# Exploring an antibody interface with Der p 2

The target, the mite allergen Der p 2: DQVDVKDCANHEIKKVLVPGCHGSEPCIIHRGKPFQLEAVFEANQNTKTAKIEIKASIDGLEVDVPGIDPNACHYMKCPLVKGQQYDIKYTWNVPKIAPKSENVVVTVKVMGDDGVLACAIATHAKIRD

The starting antibody's variable domains: VH: QVQLQESGPGLVKPSETLSLTCTVSGFSVDKIGVHWVRQAPGKGLEWLGVIFADGTPYYNTPFTSRLTISVDTSKNQFSLKLSSVTAADTAVYYCARLPPGGQAHWGQGTLVTVSS VL: EIVLTQSPDFQSVTPKEKVTITCRASQSVDFFLHWYQQKPDQSPKLLIKHADELQSGIPSRFSGSGSGTDFTLTINSLEAEDAATYYCQQGGNGQITFGQGTKLEIK

Structure prediction before any mutation:
């Protein structure tokens, strides 16, 4: 379902969907399992490239998230055209060794040739078995 | 309601090991990581390290050789040991839950003085 | 290590005035910057998390702003009980760091 995220750019993201999660309710990321999401955003630039950068804050410590394919063009048709909407579906295979925590914030940034394409902060995530 | 409480000896001799316990209530120690932070008299806050919910510790770089942080799930307690102490280790020691989740929760702190 | 530099180190302030405290990070911390208040002989108390999220139970005269490297804590219409030392905090690069502190006193 649609989940609430904090925008950290200029509202390019129109919605974020996570199966089994809704609004501001806890959204569970299960260690060693696939985690699926879909995002719809409007491109703010013409760009040939789109790089996904993800950081997680786990118990207040910020780390890069492993196992992410940073090339968003593998999941949508590039080049992107300014003003057009794009729908990206992504599955992350959560490492079995990921730290468990009820205290998680995730920042997702997508970078194009001319800067930030989209930025979102997820504040309701939990990492569990 | 989340509470953290530090305890341990207030006086430690130089070259010995400082040992502290953080007793928690209102959450399970296997769900959320807990940090140790200290503050020398009249000085700012200094992070020592964290122990994650899975029992894995992570230490501030200057302390990696002297610091051990551990958890005892049966007692709902965290422990800190700092070896080879000097007068520079005199401080108020806090255990805490830090952002991003919920409100931050700090213990009341315990003063440890390193003196002959 | 990400260094947080606060300004000013110290300020003596008249009640009802607006107070601004800044925190500059040596590299971007995005929005992951938090503000604490600490009164003498007390534990730090979280005021603002994620740059601008006022915590439950904190008076609305406190606010935060900024992103990236430049952050501001504002106290609108200072009250006597606001005399304290204020710290910013971040957790990037696998290390928790705090600013050096800003002490506010009431004239």
């Amino acid at each position: 379902d649609q989940v609430d995220v904090k925008d950290c750019a200029n509202h390019e993201i129109k919605k974020v969907l996570v199966p089994g999660c809704h609004g501001s309710e806890p959204c569970i990321i299960h260690r060693g399992k696939p985690f699926q999401l879909e995002a719809v955003f409007e491109a703010n630039q013409n760009t040939k490239t789109a790089k996904i950068e993800i950081k997680a804050s786990i118990d207040g410590l910020e780390v890069d998230v492993p196992g992410i394919d940073p090339n968003a063009c593998h999941y949508m048709k590039c080049p992107l055209v300014k003003g057009q909407q794009y729908d990206i579906k992504y599955t992350w295979n959560v490492p079995k060794i990921a730290p468990k925590s009820e205290n998680v914030v995730v920042t997702v940034k997508v970078m194009g040739d001319d800067g930030v394409l989209a930025c979102a902060i997820a504040t309701h995530a939990k990492i569990r078995d | 309601q989340v509470q953290l409480q530090e305890s341990g000896p207030g006086l430690v001799k130089p070259s010995e090991t400082l040992s502290l316990t953080c007793t928690v209530s209102g959450f399970s120690v296997d769900k959320i990581g807990v940090h140790w932070v200290r503050q020398a008299p009249g000085k700012g806050l200094e992070w020592l390290g964290v122990i994650f919910a899975d029992g894995t510790p992570y230490y501030n770089t200057p302390f990696t050789s002297r610091l051990t942080i551990s958890v005892d799930t049966s007692k709902n307690q965290f422990s800190l040991k700092l070896s080879s102490v000097t007068a520079a280790d005199t401080a108020v020691y806090y255990c805490a839950r830090l952002p991003p989740g919920g409100q931050a929760h700090w213990g009341q702190g315990t003063l440890v003085t390193v003196s002959s | 290590e990400i260094v947080l530099t606060q300004s000013p180190d110290f300020q003596s302030v008249t009640p009802k005035e607006k107070v601004t405290i800044t925190c500059r990070a040596s590299q971007s911390v995005d929005f992951f910057l938090h503000w604490y208040q600490q009164k003498p002989d007390q534990s730090p108390k979280l005021l603002i998390k994620h740059a601008d999220e006022l915590q439950s139970g904190i008076p609305s005269r406190f606010s935060g702003s900024g992103s990236g490297t430049d952050f501001t804590l504002t106290i609108n219409s200072l009250e006597a009980e606001d005399a304290a030392t204020y710290y910013c905090q971040q957790g990037g690069n696998g290390q928790i760091t705090f600013g050096q502190g800003t002490k506010l006193e009431i004239k």

The site spans strands and loops. One target stretch runs from Ser57 to Val63, placing hydrophobic Leu61 among acidic Asp59 and Glu62. Another runs from Pro99 to Val105, and target Lys6, Ile121 and Thr123 extend the surface.

Antibody residues are marked heavy or light and numbered sequentially along each chain. Each mutant is compared with the parent, the best design so far. All structures and effects on binding come from computation, not experiment.

## 1. Light Gly91 to Phe

Does changing light Gly91 to Phe make a better binder? No, it is predicted to make a far worse one.

In the parent, this CDR-L3 glycine forms a backbone-to-backbone hydrogen bond with target Glu62. The mutant cannot be placed reliably on the target. Perhaps the backbones approach too closely to leave room for a ring.

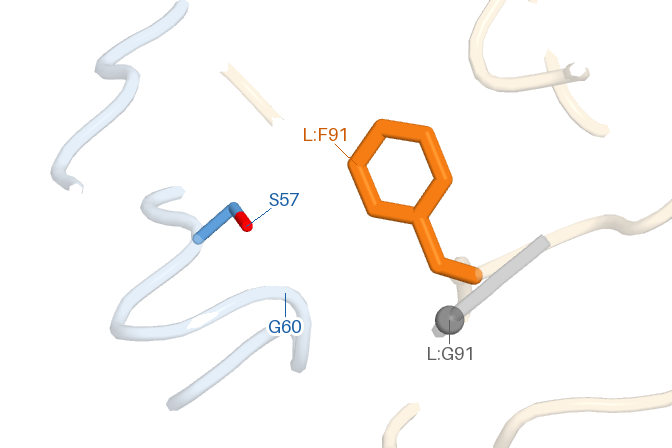
Light Gly91 to Phe, with the old residue gray, the new one orange, and target Ser57 and Gly60 blue. Dashes in these pictures mark polar contacts in a single prediction; a bond that most other predictions lack is treated as absent in the text.

## 2. Heavy Gly33 to Arg

True or false: heavy Gly33 to Arg strengthens binding. False; predicted binding becomes much weaker.

The backbone of this CDR-H1 glycine hydrogen-bonds to target Asp59. Arginine might seem a natural partner for an acid, but no dependable binding arrangement emerges. Its bulk may prevent the close fit that glycine allows.

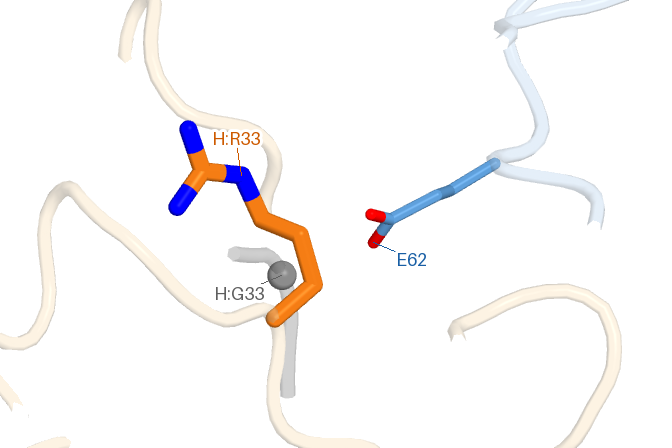
Heavy Gly33 to Arg beside target Glu62, with the parent overlaid on the mutant's pose.

## 3. Heavy Phe52 to Arg

Could you say whether heavy Phe52 to Arg is a favourable change? It is predicted to be unfavourable.

This CDR-H2 ring rests against target Ile58, Asp59 and Leu61. Arginine lies against target Pro99 instead, and heavy Trp47 loses touch with target Leu61. A flexible, charged side chain seems a poor substitute on this largely hydrophobic patch.

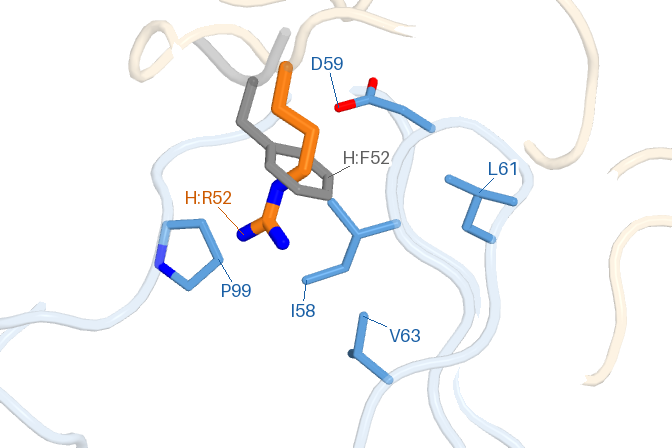
Heavy Phe52 to Arg, with target Ile58, Asp59, Leu61, Val63 and Pro99.

## 4. Light His50 to Tyr

Does light His50 to Tyr improve the binder? No, the prediction is that it probably makes it worse.

Histidine in CDR-L2 only grazes target Lys6, Val105 and Thr123. Tyrosine settles against the latter two, and the heavy chain gains contacts, while light Phe32 loses target Glu62. These changes do not clearly explain the likely setback.

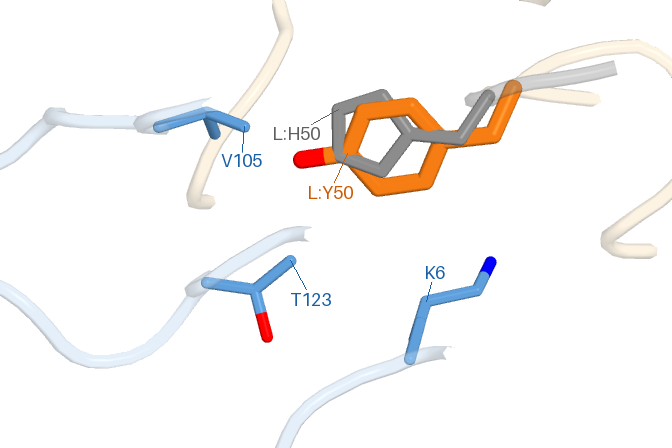
Light His50 to Tyr, with target Lys6, Val105 and Thr123.

## 5. Heavy Lys31 to Tyr

True or false: heavy Lys31 to Tyr tightens binding. False; computed binding is far weaker.

This CDR-H1 lysine lies against target Glu102, and their backbones share a hydrogen bond. The mutant's placement is too uncertain to interpret. Losing a positive charge near an acid could matter, as could introducing a rigid ring.

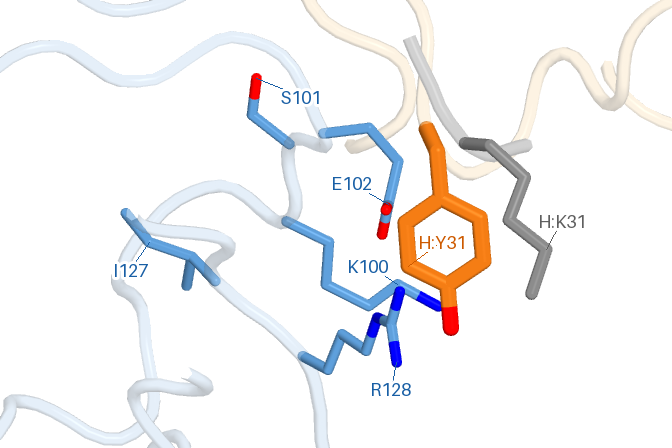
Heavy Lys31 to Tyr, with target residues including Lys100, Ser101 and Glu102.

## 6. Heavy His35 to Tyr

Would you call heavy His35 to Tyr favourable for binding? The prediction is unfavourable.

Both side chains hydrogen-bond from CDR-H1 to the backbone of target Asp59. With tyrosine, however, the antibody shifts, losing the hydrogen bonds from heavy Lys31 to target Glu102 and from heavy Gly33 to target Asp59. The longer side chain may keep its own bond by displacing its neighbours.

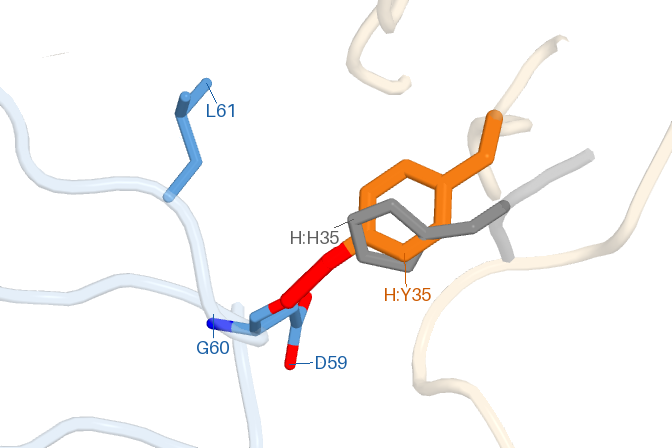
Heavy His35 to Tyr, with target Asp59, Gly60 and Leu61.

## 7. Light Phe31 to Ile

Does light Phe31 to Ile make a better binder? No, predicted binding is about the same, and the parent stays.

Phenylalanine in CDR-L1 touches target Cys8 and Ile121, whereas isoleucine keeps only Ile121. Elsewhere, heavy Tyr58 takes over from heavy Val50 and Phe52 against target Leu61. A smaller hydrophobic side chain appears adequate at light position 31.

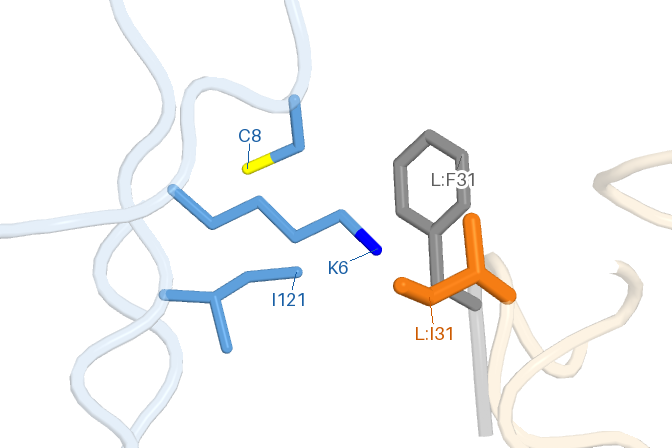
Light Phe31 to Ile, with target Lys6, Cys8 and Ile121.

## 8. Heavy Gly101 to Ser

True or false: heavy Gly101 to Ser strengthens binding. True, predicted binding improves, and this mutant becomes the parent.

This CDR-H3 position hydrogen-bonds through its backbone to target Asn103 both before and after, so the contacts do not explain the gain. One possibility is that serine, being less flexible than glycine, steadies the loop.

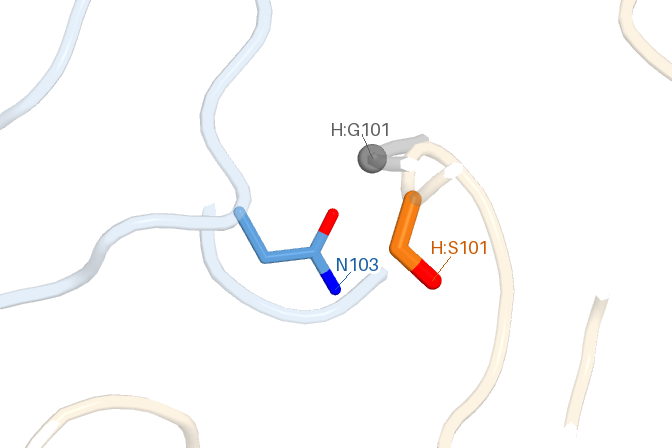
Heavy Gly101 to Ser, with target Asn103.

## 9. Light Gly92 to Gln

Could you say whether light Gly92 to Gln favours binding? Yes, it is predicted to, and the replacement joins heavy Ser101 in the parent.

Glycine in CDR-L3 scarcely reaches target Glu62. Glutamine lies against that residue and hydrogen-bonds to it, a natural pairing of amide and carboxylate. This plausibly drives the gain, though contacts also change elsewhere, with heavy Tyr58 meeting target Leu61.

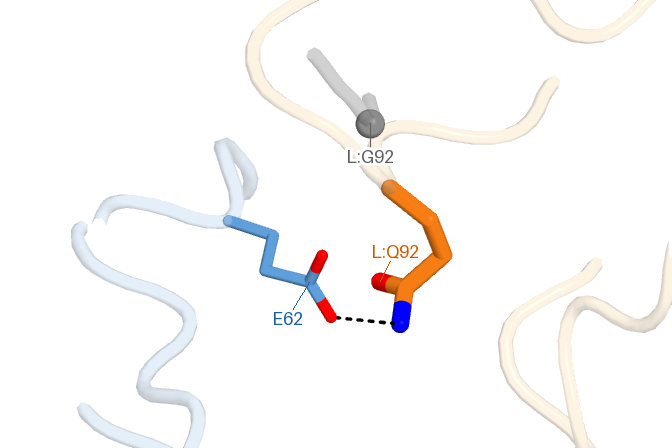
Light Gly92 to Gln, with target Glu62.

## 10. Light Phe31 to Tyr

Does light Phe31 to Tyr give a better binder? No, a worse one is predicted.

Both rings contact target Lys6 and Ile121. The heavy chain gains hydrogen bonds, but light Gly94 loses its backbone bond to target Glu62, and heavy Phe52 leaves target Leu61. Since isoleucine is tolerated in an earlier parent, the hydroxyl's added length or polarity may be the difficulty.

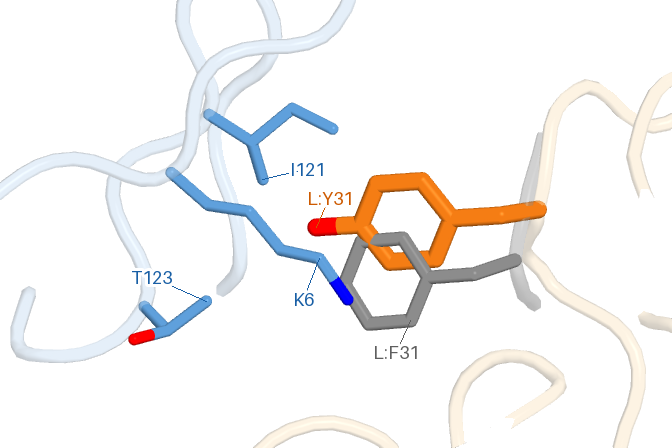
Light Phe31 to Tyr, with target Lys6, Ile121 and Thr123.

## 11. Heavy Pro100 to Tyr

True or false: heavy Pro100 to Tyr strengthens binding. False; modelled binding weakens.

This CDR-H3 proline sits against target Gly60, Asn103 and Val105. Tyrosine trades target Asn103 for Ser57, while heavy Phe52 loses target Leu61. Proline's compact ring and constrained backbone may give the loop a better-fitting shape.

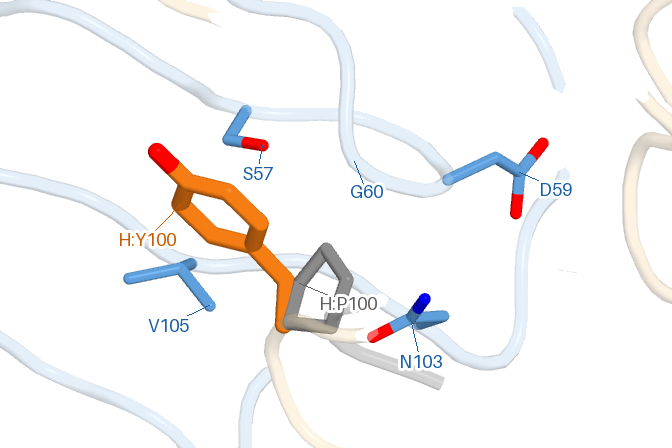
Heavy Pro100 to Tyr, with target Ser57, Asp59, Gly60, Asn103 and Val105.

## 12. Heavy Ile32 to Tyr

Is heavy Ile32 to Tyr a favourable replacement? It is predicted to be about neutral and is not kept.

Isoleucine in CDR-H1 touches target Asn103, and tyrosine reaches target Glu102 as well. Heavy Asp30 gains a salt bridge to target Lys100, but heavy Asp54 loses target Pro99 and light Phe31 loses target Ile121. The gains and losses may cancel.

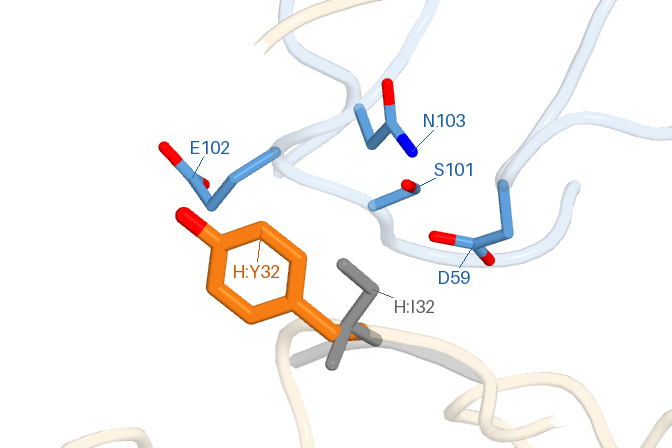
Heavy Ile32 to Tyr, with target Asp59, Ser101, Glu102 and Asn103.

## 13. Light Phe32 to Leu

Does light Phe32 to Leu make a better binder? Yes, it is predicted to, and this mutant becomes the parent.

The CDR-L1 ring presses against target Val105 and Ile121, whereas leucine only brushes target Val105 and Thr107. Meanwhile, light Asp30 gains contact with target Ile121, and light His50 with target Thr123. Trimming this side chain may let its neighbours settle closer.

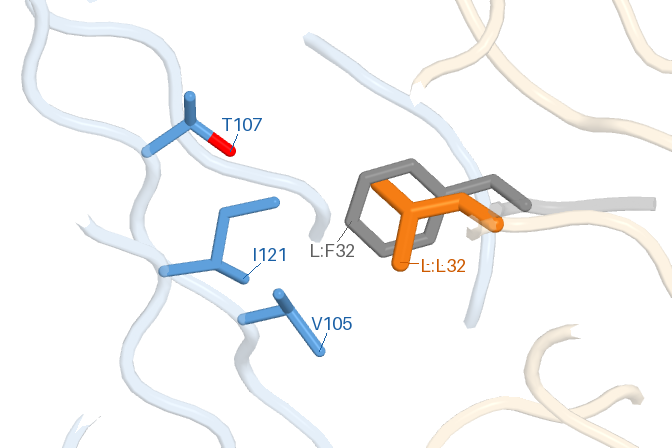
Light Phe32 to Leu, with target Val105, Thr107 and Ile121.

## 14. Heavy Ser101 to Asn

True or false: heavy Ser101 to Asn strengthens binding. False; predicted binding is essentially unchanged, so serine stays.

In this parent, the CDR-H3 serine only skims target Glu102, Asn103, Val104 and Thr123. Asparagine rests on target Thr123 and hydrogen-bonds to its backbone, but heavy Lys31 loses its backbone bond to target Glu102. The similar outcomes fit the idea that either residue steadies the loop relative to glycine.

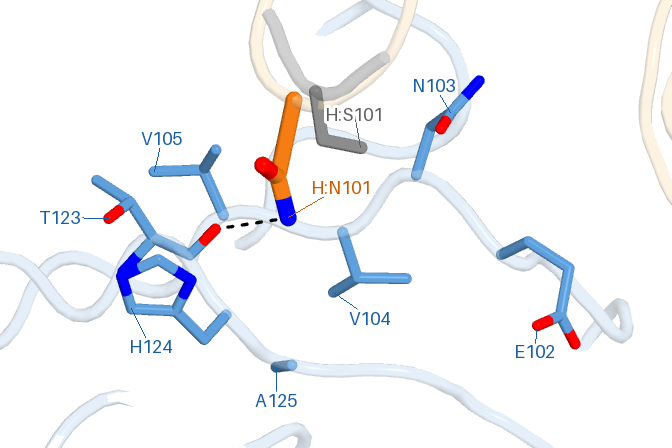
Heavy Ser101 to Asn, with target residues including Glu102, Asn103, Val104 and Thr123.

## The resulting design

The best design overall: VH: QVQLQESGPGLVKPSETLSLTCTVSGFSVDKIGVHWVRQAPGKGLEWLGVIFADGTPYYNTPFTSRLTISVDTSKNQFSLKLSSVTAADTAVYYCARLPPSGQAHWGQGTLVTVSS VL: EIVLTQSPDFQSVTPKEKVTITCRASQSVDFLLHWYQQKPDQSPKLLIKHADELQSGIPSRFSGSGSGTDFTLTINSLEAEDAATYYCQQGQNGQITFGQGTKLEIK

It carries heavy Gly101 to Ser, light Gly92 to Gln and light Phe32 to Leu. Its predicted binding is far better than the starting antibody's, and its interface is modelled with confidence.

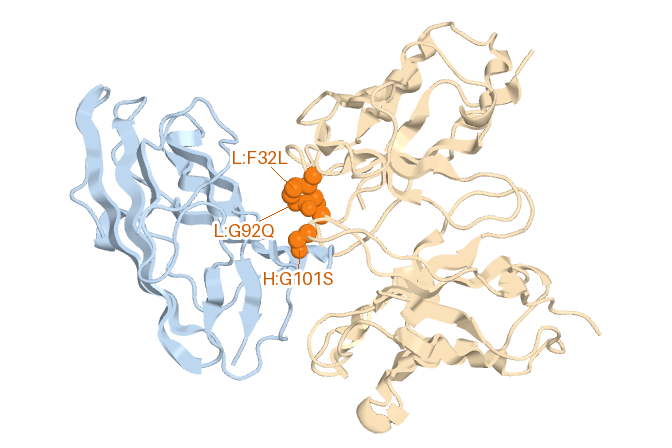
The whole final complex, with the target pale blue, the antibody pale orange and the replaced side chains as orange spheres.

## What Der p 2 wants from a binder

The predictions favour a close fit along target Asp59 to Glu62. Keep heavy Gly33 and His35 for hydrogen bonds to Asp59, and surround target Leu61 with hydrophobic and aromatic side chains: heavy Trp47, Phe52 and Tyr58, and light Ile96. At target Glu62, they favour glycine at light 91 beside a hydrogen-bonding glutamine at light 92.

Along target Glu102 to Val105, they favour keeping heavy Lys31 and Pro100, with a small polar residue, serine or asparagine, at heavy 101. Heavy 32 accepts isoleucine or tyrosine. Near target Val105 and Ile121, leucine is preferred to phenylalanine at light 32, and a nonpolar side chain suits light 31.

The predictions argue against arginine at heavy 33 or 52, phenylalanine at light 91, and tyrosine at heavy 31, 35 or 100, at light 31 and probably at light 50. Judge each replacement across the whole interface, because a side chain can gain contacts while its neighbours lose theirs.